# Nanobody mutations against a bacterial nitrogenase-associated protein

The starting design is a 118-residue nanobody that sits against helices and loops of its target, a bacterial nitrogenase-associated protein, using all three CDRs and part of its framework. Every structure and binding outcome here is a computational prediction, and none comes from an experiment.

Target sequence: MANVIFYEKPGCINNTKQKALLLEAGHQVDARSLLTTPWTPETLRPFFGCLPVAQWFNPTAPRVKSGEILPSELDEETALALMIAEPILIRRPLIQVDDIFKVGFDRENIKMWIGLNSAETTSQDLETCPRTM

Starting design: EVQLVESGGGLVQPGGSLTLSCAASGFTSDKNFSAWYRQAPGKKRELVAAITNYGNTGYMDSVKGRFTISRDNAKNSVYLQMNSLRAEDTAVYYCARSRLGGRNKGSWGQGTLVTVSS

Computed backbone of the complex, before any changes:
Amino acid sequence: MANVIFYEKPGCINNTKQKALLLEAGHQVDARSLLTTPWTPETLRPFFGCLPVAQWFNPTAPRVKSGEILPSELDEETALALMIAEPILIRRPLIQVDDIFKVGFDRENIKMWIGLNSAETTSQDLETCPRTM
Amino acid sequence: EVQLVESGGGLVQPGGSLTLSCAASGFTSDKNFSAWYRQAPGKKRELVAAITNYGNTGYMDSVKGRFTISRDNAKNSVYLQMNSLRAEDTAVYYCARSRLGGRNKGSWGQGTLVTVSS
């Protein structure tokens, strides 16, 4: 089983469910606050892999939803610097196992990567946190 | 285009302080993002500090607690207060500015040299 570093928004219901799935599969989970981690462009960039910059952003962040920030119009350097200043903009969760870094929680991808239980699961969206309650 | 002029660099002893300034002229927007980068000889340019139009700030780990980025919208200016300077802070410092809600081309100044030497 893997030692999973899991960067979350503390109190997010979907992040809590995602951690539970990892624990149920027998992984050890080191949960860290995405909002208080001392990110640099170099430490943050690996999580995004080959994804376009627009897919690095939390689509439910108010400034993204409102159109005040247009992720599709940002270059990589600006996007990373903006995320350092406003970590709430970062798509959640960020997941690290050894030297492999991923963003988001795709159940099939995680299962193929490190394993999840084969038990019945719903197709619920596990990446977007509902508002409080 | 926005034109950026950095100032405030110079020679300072370890433990000293400097204030860098970045004045913008030309086209401006209240939905902008400003940052200071630095480049030491033979090294890649690196982000030092960033500030959003809401005043949210971010810093590289090695400068936290020593450097403070701020902005003055009336003067269309961004500042970097550098305290407790160390030899490893020696670099050319560049101001950069980007739009958040439109095509981002990035505007950069010509840089201001900071030398920290005992």

Numbering runs sequentially along each chain, without an antibody scheme. In CDR1, binder Phe33 rests on target Thr78, Ala81 and Leu82, while binder Lys31 lies against target Glu68. CDR2 meets the target's charged Arg63, Glu68 and Glu86. In CDR3, Ser98 hydrogen-bonds to target Thr78, and Leu100 contacts target Ile69 while pairing its backbone with that of target Leu70. From the framework, Tyr37 and Trp108 lean on target Glu77, and Leu47 covers target Pro41, Ala81 and Ile84.

Each candidate adds one binder mutation to the baseline, meaning the best design so far.

## N104R

Assessed for binding to the target, the N104R candidate is predicted to bind far less strongly than the baseline. Asn104, in CDR3, only grazes target Glu73. Arginine might seem a natural partner for that acid, yet the candidate has no reliable docked arrangement. The original contact does not explain so large a loss, and the starting design remains the baseline.

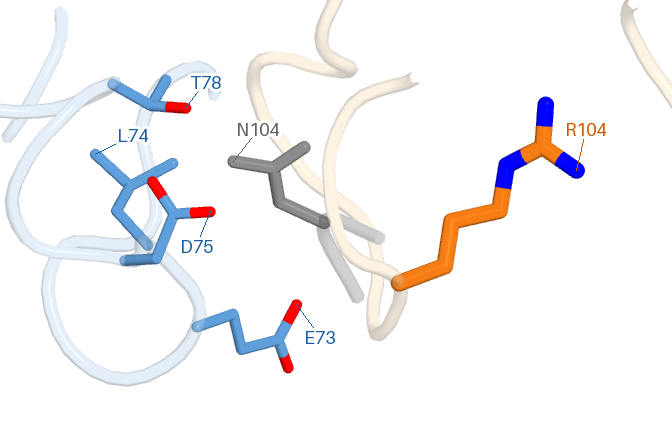
N104R, with the old side chain in gray, the new one in orange, and target Glu73, Leu74, Asp75 and Thr78 in blue. Dashes in these pictures mark polar contacts in a single prediction; some don't hold up in repeat predictions, and the text doesn't count them.

## T52N

The mutation modeled here is T52N, and it appears to impair binding severely. Thr52 in CDR2 sits against target Glu86, whereas with asparagine the nanobody cannot be placed with confidence. Both residues are polar, so threonine's compact, branched shape may be what suits this spot. Thr52 stays.

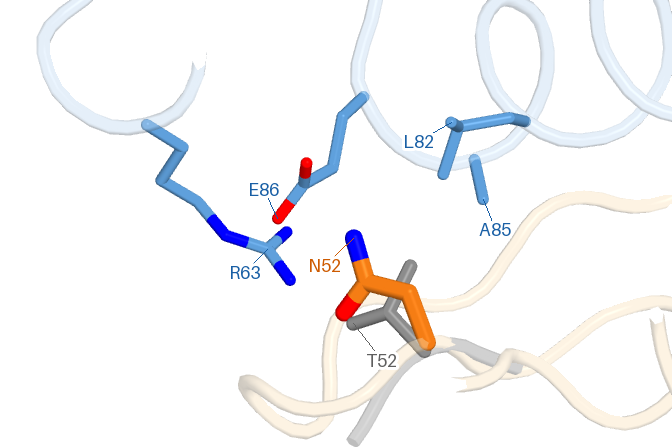
T52N laid onto the baseline pose, near target Arg63, Leu82, Ala85 and Glu86.

## F33S

Think of F33S as a major downgrade to predicted binding. The CDR1 phenylalanine covers a largely nonpolar helical patch formed by target Thr78, Ala81 and Leu82. With serine, no dependable complex emerges. A small polar side chain probably cannot supply the hydrophobic contact this patch needs, and the mutation is dropped.

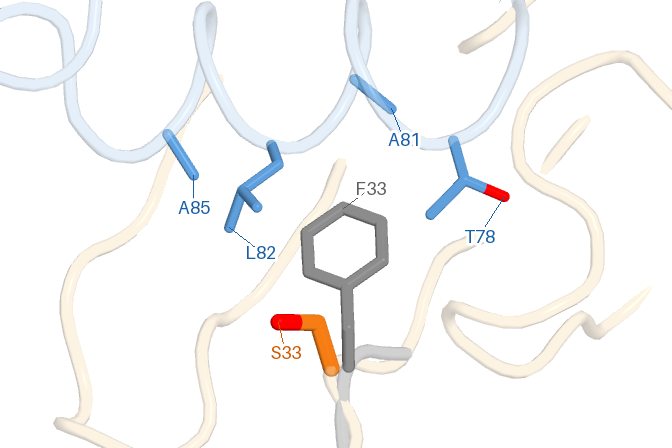
F33S overlaid on the baseline pose, with target Thr78, Ala81, Leu82 and Ala85.

## F33R

Against the baseline, F33R likely loses on computed binding, and by a wide margin. The ring's contacts with target Thr78, Ala81 and Leu82 give way to an uncertain placement of the whole binder. Arginine has ample reach, but burying its charge against nonpolar residues would presumably be costly. The baseline is unchanged.

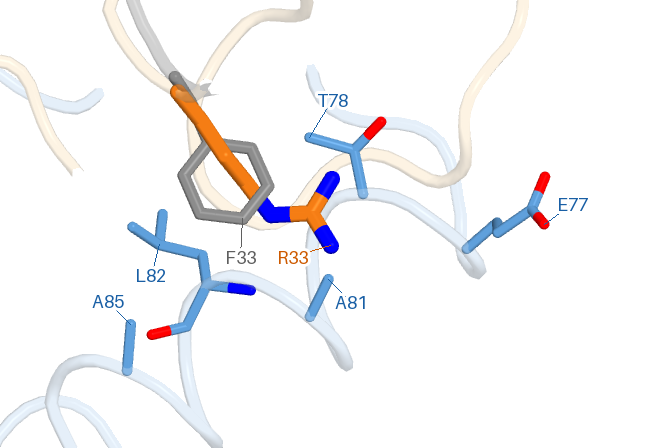
F33R laid onto the baseline pose, beside target Glu77, Thr78, Ala81 and Leu82.

## G101P

In our computational screen, G101P is predicted to weaken binding greatly. Gly101 in CDR3 lightly brushes target Glu68 and Leu70, and the proline candidate finds no convincing fit. Proline restricts the backbone and removes an amide hydrogen, which could disturb the adjacent pairing between binder Leu100 and target Leu70. Glycine is retained.

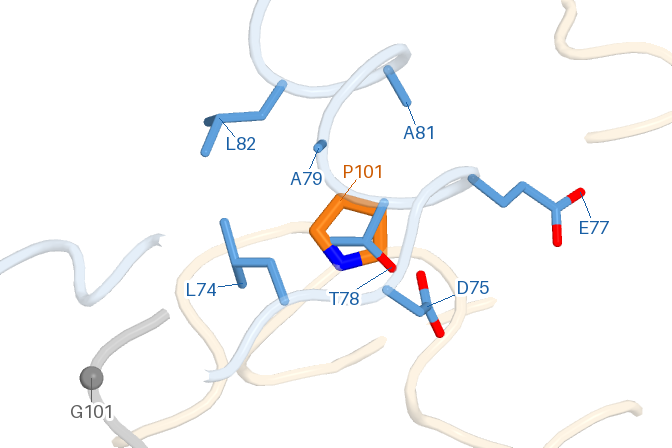
G101P superimposed on the baseline pose, with target residues including Leu74, Glu77, Thr78 and Leu82.

## Y59L

Predicted binding after Y59L is improved, tentatively. Tyr59, at the end of CDR2, makes only glancing contact with target Ile84, and leucine has no lasting contact of its own. The gain appears next door, where binder Met60 now settles against target Thr40 and Ile84. Removing the bulky ring may let this stretch seat more closely. Y59L joins the baseline.

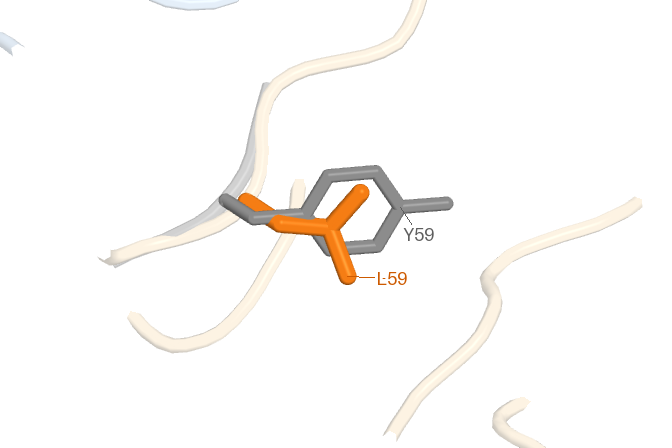
Y59L in close-up, with no target residue near enough to be drawn.

## A50W

When binding is assessed for A50W, the candidate is expected to bind less strongly than the baseline. Ala50 in CDR2 just reaches target Ala81 and Ala85. Tryptophan instead meets target Thr16, Ala20 and Leu23, with the nanobody docked differently. The indole probably has no room in the original interface, so these new contacts suggest displacement. Ala50 stays.

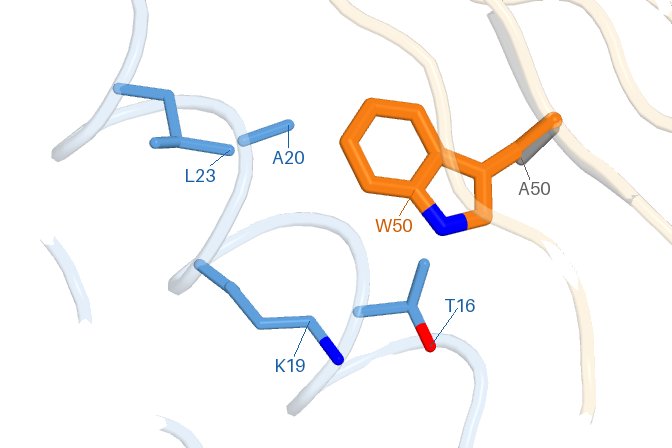
A50W with the old binder laid onto the new pose, near target Thr16, Lys19, Ala20 and Leu23.

## N53F

Modeled next is N53F, which appears to impair binding sharply. Asn53 in CDR2 hydrogen-bonds to target Arg63, while phenylalanine holds no consistent contact with the target. The ring cannot replace the amide as a hydrogen-bond partner, a plausible reason for the loss on this charged surface. The mutation is set aside.

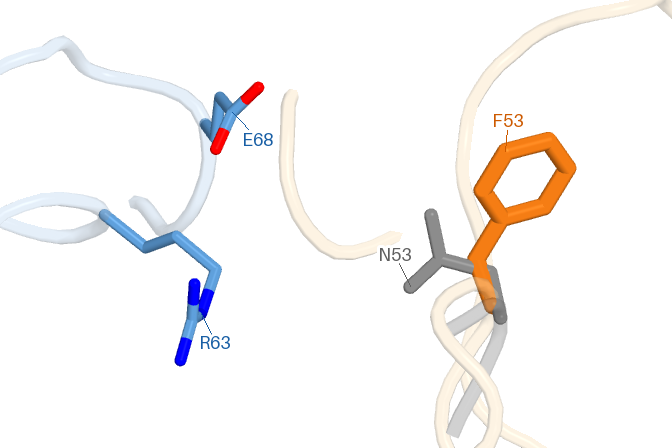
N53F beside target Arg63 and Glu68.

## F33Y

F33Y amounts to a steep downgrade in modeled binding. Phenylalanine lies on target Thr78, Ala81 and Leu82, but adding a single hydroxyl leaves the binding arrangement uncertain. The site may lack room for the extra atom or a partner for a buried polar group. Even a conservative substitution can be costly, and this one is not kept.

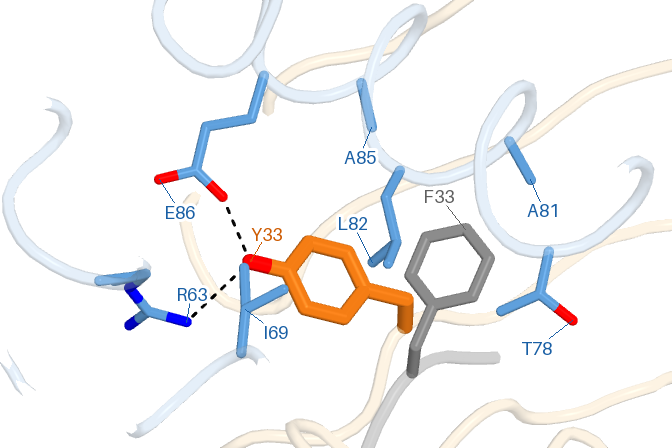
F33Y among target residues including Thr78, Ala81, Leu82 and Ala85.

## R103I

Compared with the baseline, R103I likely loses heavily on predicted binding. Arg103 in CDR3 has only marginal contact with target Glu73, yet the isoleucine candidate yields no trustworthy pose. Direct contacts do not account for this, although the arginine might support the loop's shape or complement the acidic surface nearby. Arg103 stays.

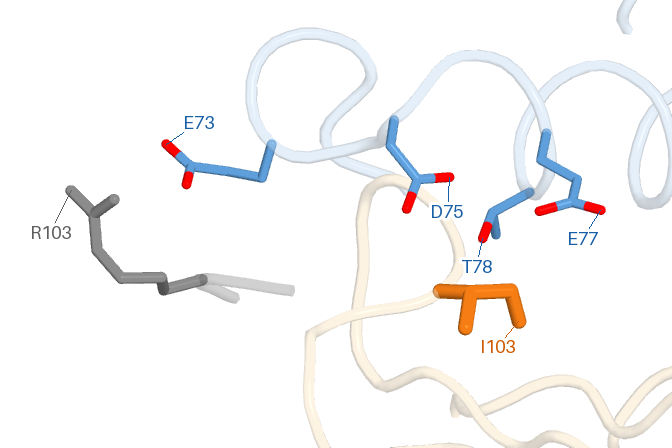
R103I overlaid on the baseline pose, with target Glu73, Asp75, Glu77 and Thr78.

## L100Y

The screen predicts that L100Y weakens binding substantially. Like leucine, tyrosine at this CDR3 position contacts target Ile69 and Leu82 and keeps the backbone hydrogen bond to target Leu70. It also reaches target Glu68, but binder Gly101 loses the backbone hydrogen bond it makes to that residue in the current baseline. The larger ring may push the loop out of register, costing more than the added contact returns. Leu100 is retained.

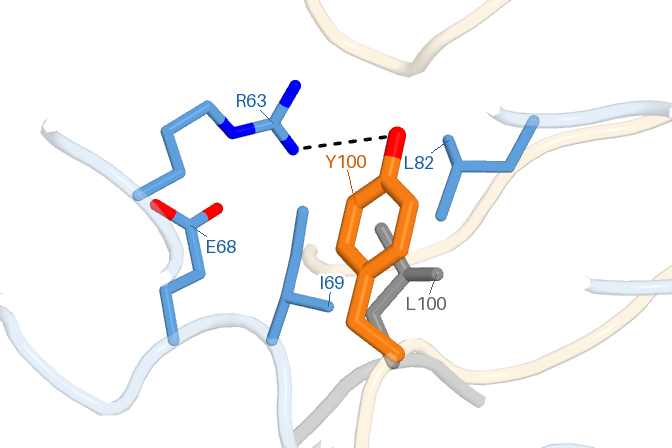
L100Y with target Arg63, Glu68, Ile69 and Leu82.

## Y54D

Computed binding after Y54D is tentatively improved. Tyr54 in CDR2 lies against target Arg63 and Glu68 and hydrogen-bonds to the latter. Aspartate trades these contacts for a salt bridge with Arg63, while binder Asn56 picks up packing against target Glu86. The new carboxylate is also close to the negative charge of Glu86, but the gains seem to outweigh that repulsion. Y54D is carried forward alongside Y59L.

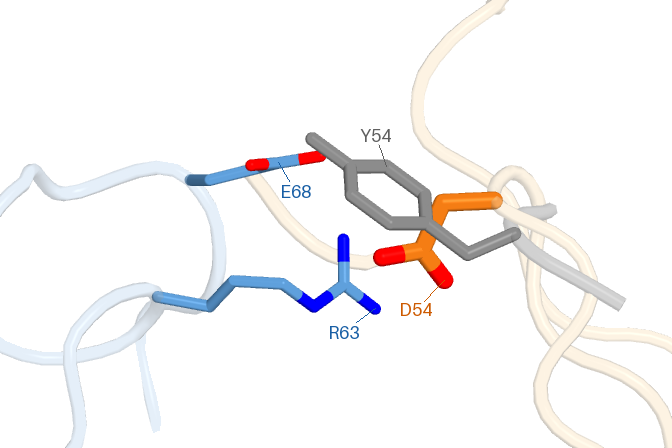
Y54D next to target Arg63 and Glu68.

## N104S

Assessed against the target, the N104S candidate is predicted to bind about as strongly as the baseline. Asn104 has no persistent target contact in this background, and serine merely skims target Glu73 and Leu74. This peripheral CDR3 position seems to accept a small neutral residue more readily than the long, charged arginine. With no clear gain, Asn104 stays.

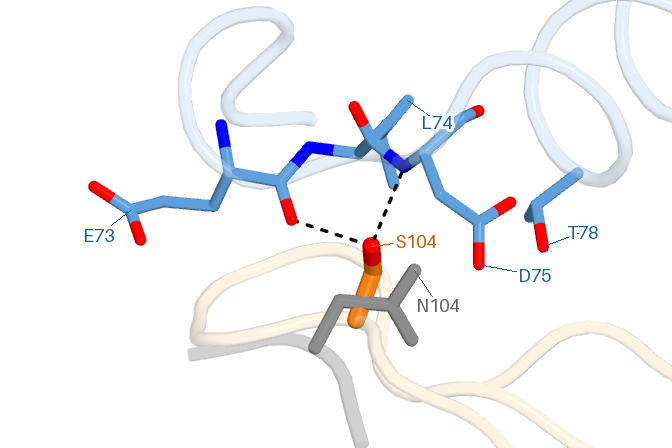
N104S near target Glu73, Leu74, Asp75 and Thr78.

## G101V

The modeled change is G101V, and it appears to damage binding badly. Gly101 forms a backbone hydrogen bond with target Glu68, whereas valine leaves the complex poorly defined. Taken with the proline result, this suggests that CDR3 needs glycine's backbone freedom or its lack of a side chain here. The baseline stands.

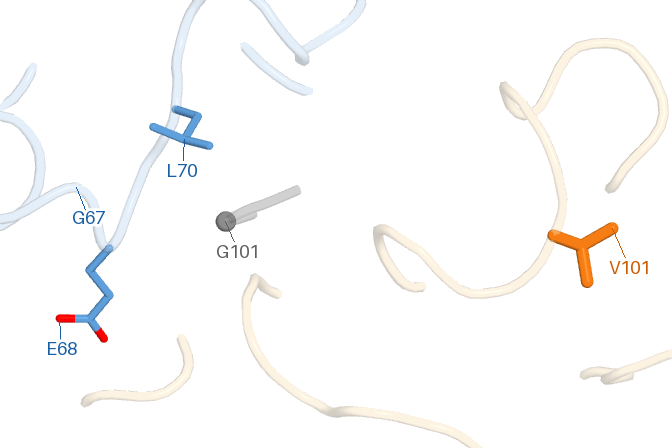
G101V laid onto the baseline pose, beside target Gly67, Glu68 and Leu70.

## N56D

Consider N56D a large downgrade to expected binding. Asn56 in CDR2 rests against target Glu86, and aspartate puts a negative charge beside that same acid. Binder Leu47 gains contact with target Ile84, apparently too little to compensate. Unlike binder Asp54, this aspartate has no salt bridge to offset the likely repulsion. Asn56 is kept.

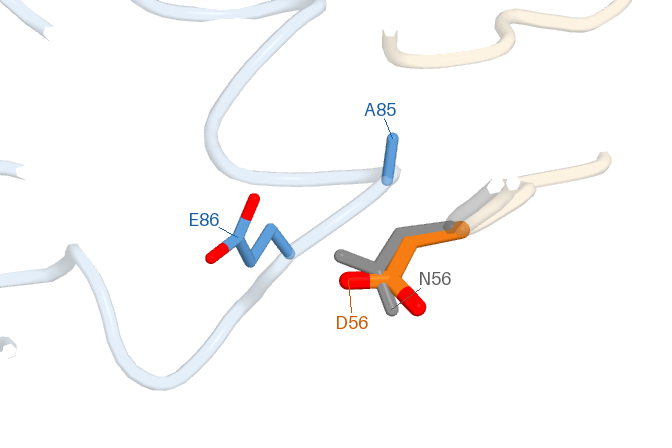
N56D with target Ala85 and Glu86.

## S98D

Against the baseline, S98D likely loses by a long way on modeled binding. Aspartate preserves the CDR3 serine's hydrogen bond to target Thr78 and adds packing there, but it approaches the like-charged target Asp75. Elsewhere, binder Ala50 gains contact with target Ala81, while binder Lys31 and Asn56 lose their packing against target Glu68 and Glu86, respectively. Repulsion may shift the whole interface. Ser98 stays.

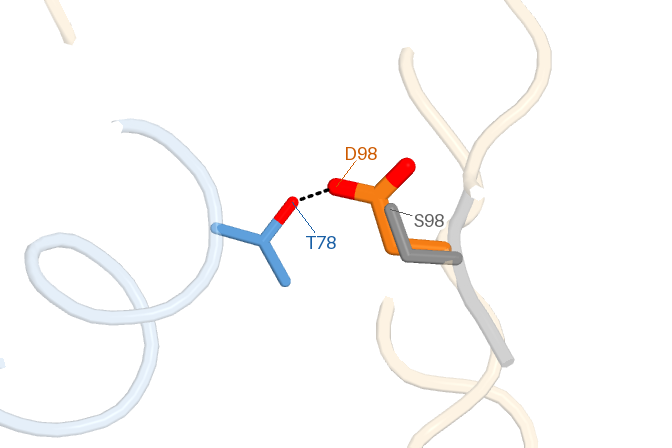
S98D beside target Thr78.

## F33L

In the computational screen, F33L is predicted to strengthen binding. Leucine keeps the CDR1 contacts with target Ala81 and Leu82 but gives up target Thr78, against which binder Ser98 now packs. Binder Asn53 also loses a hydrogen bond to target Glu68. Read alongside serine, arginine and tyrosine, the result suggests that this site prefers a fully nonpolar side chain, with leucine fitting more comfortably than a ring. F33L enters the baseline.

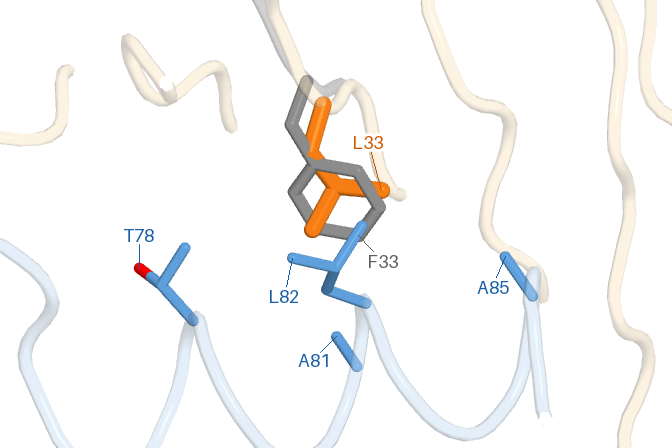
F33L with target Thr78, Ala81, Leu82 and Ala85.

## F33L, Y54D and Y59L together

The best design overall combines F33L, Y54D and Y59L. It ranks far above the start in predicted binding, and its interface is modeled with confidence.

Final design: EVQLVESGGGLVQPGGSLTLSCAASGFTSDKNLSAWYRQAPGKKRELVAAITNDGNTGLMDSVKGRFTISRDNAKNSVYLQMNSLRAEDTAVYYCARSRLGGRNKGSWGQGTLVTVSS

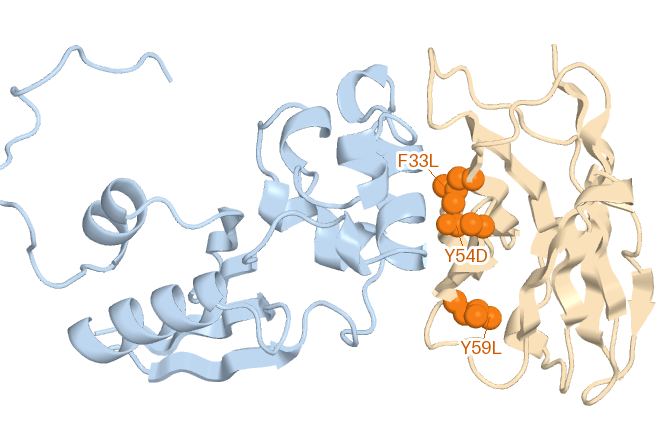
The whole final complex, with the target in pale blue, the binder in pale orange and the side chains changed by F33L, Y54D and Y59L as orange spheres.

## What this target wants from a binder

The predictions favor moderately sized hydrophobic side chains over the target's nonpolar patch. Binder Leu33 covers target Ala81 and Leu82, while binder Leu47 and Met60 share target Ile84 and reach target Pro41 and Thr40, respectively. Leucine at binder position 59 seems to help indirectly.

Around that patch, they favor matched polar partners. Target Arg63 takes a hydrogen bond from binder Asn53 and a salt bridge from binder Asp54. Binder Lys31 and Arg45 form salt bridges with target Glu68 and Glu77, respectively, and binder Tyr37 and Trp108 also rest on the latter. Neutral binder Asn56 and Ser98 suit target Glu86 and Thr78. In CDR3, Leu100 and Gly101 are preferred for backbone pairing with target Leu70 and Glu68.

The predictions disfavor polar or charged groups at binder position 33, large aromatics at 50, 53 and 100, proline or valine at 101, and acids placed near target acids without a compensating partner. T52N, R103I and N104R also fare poorly, so a residue with little direct contact should not be assumed free to change.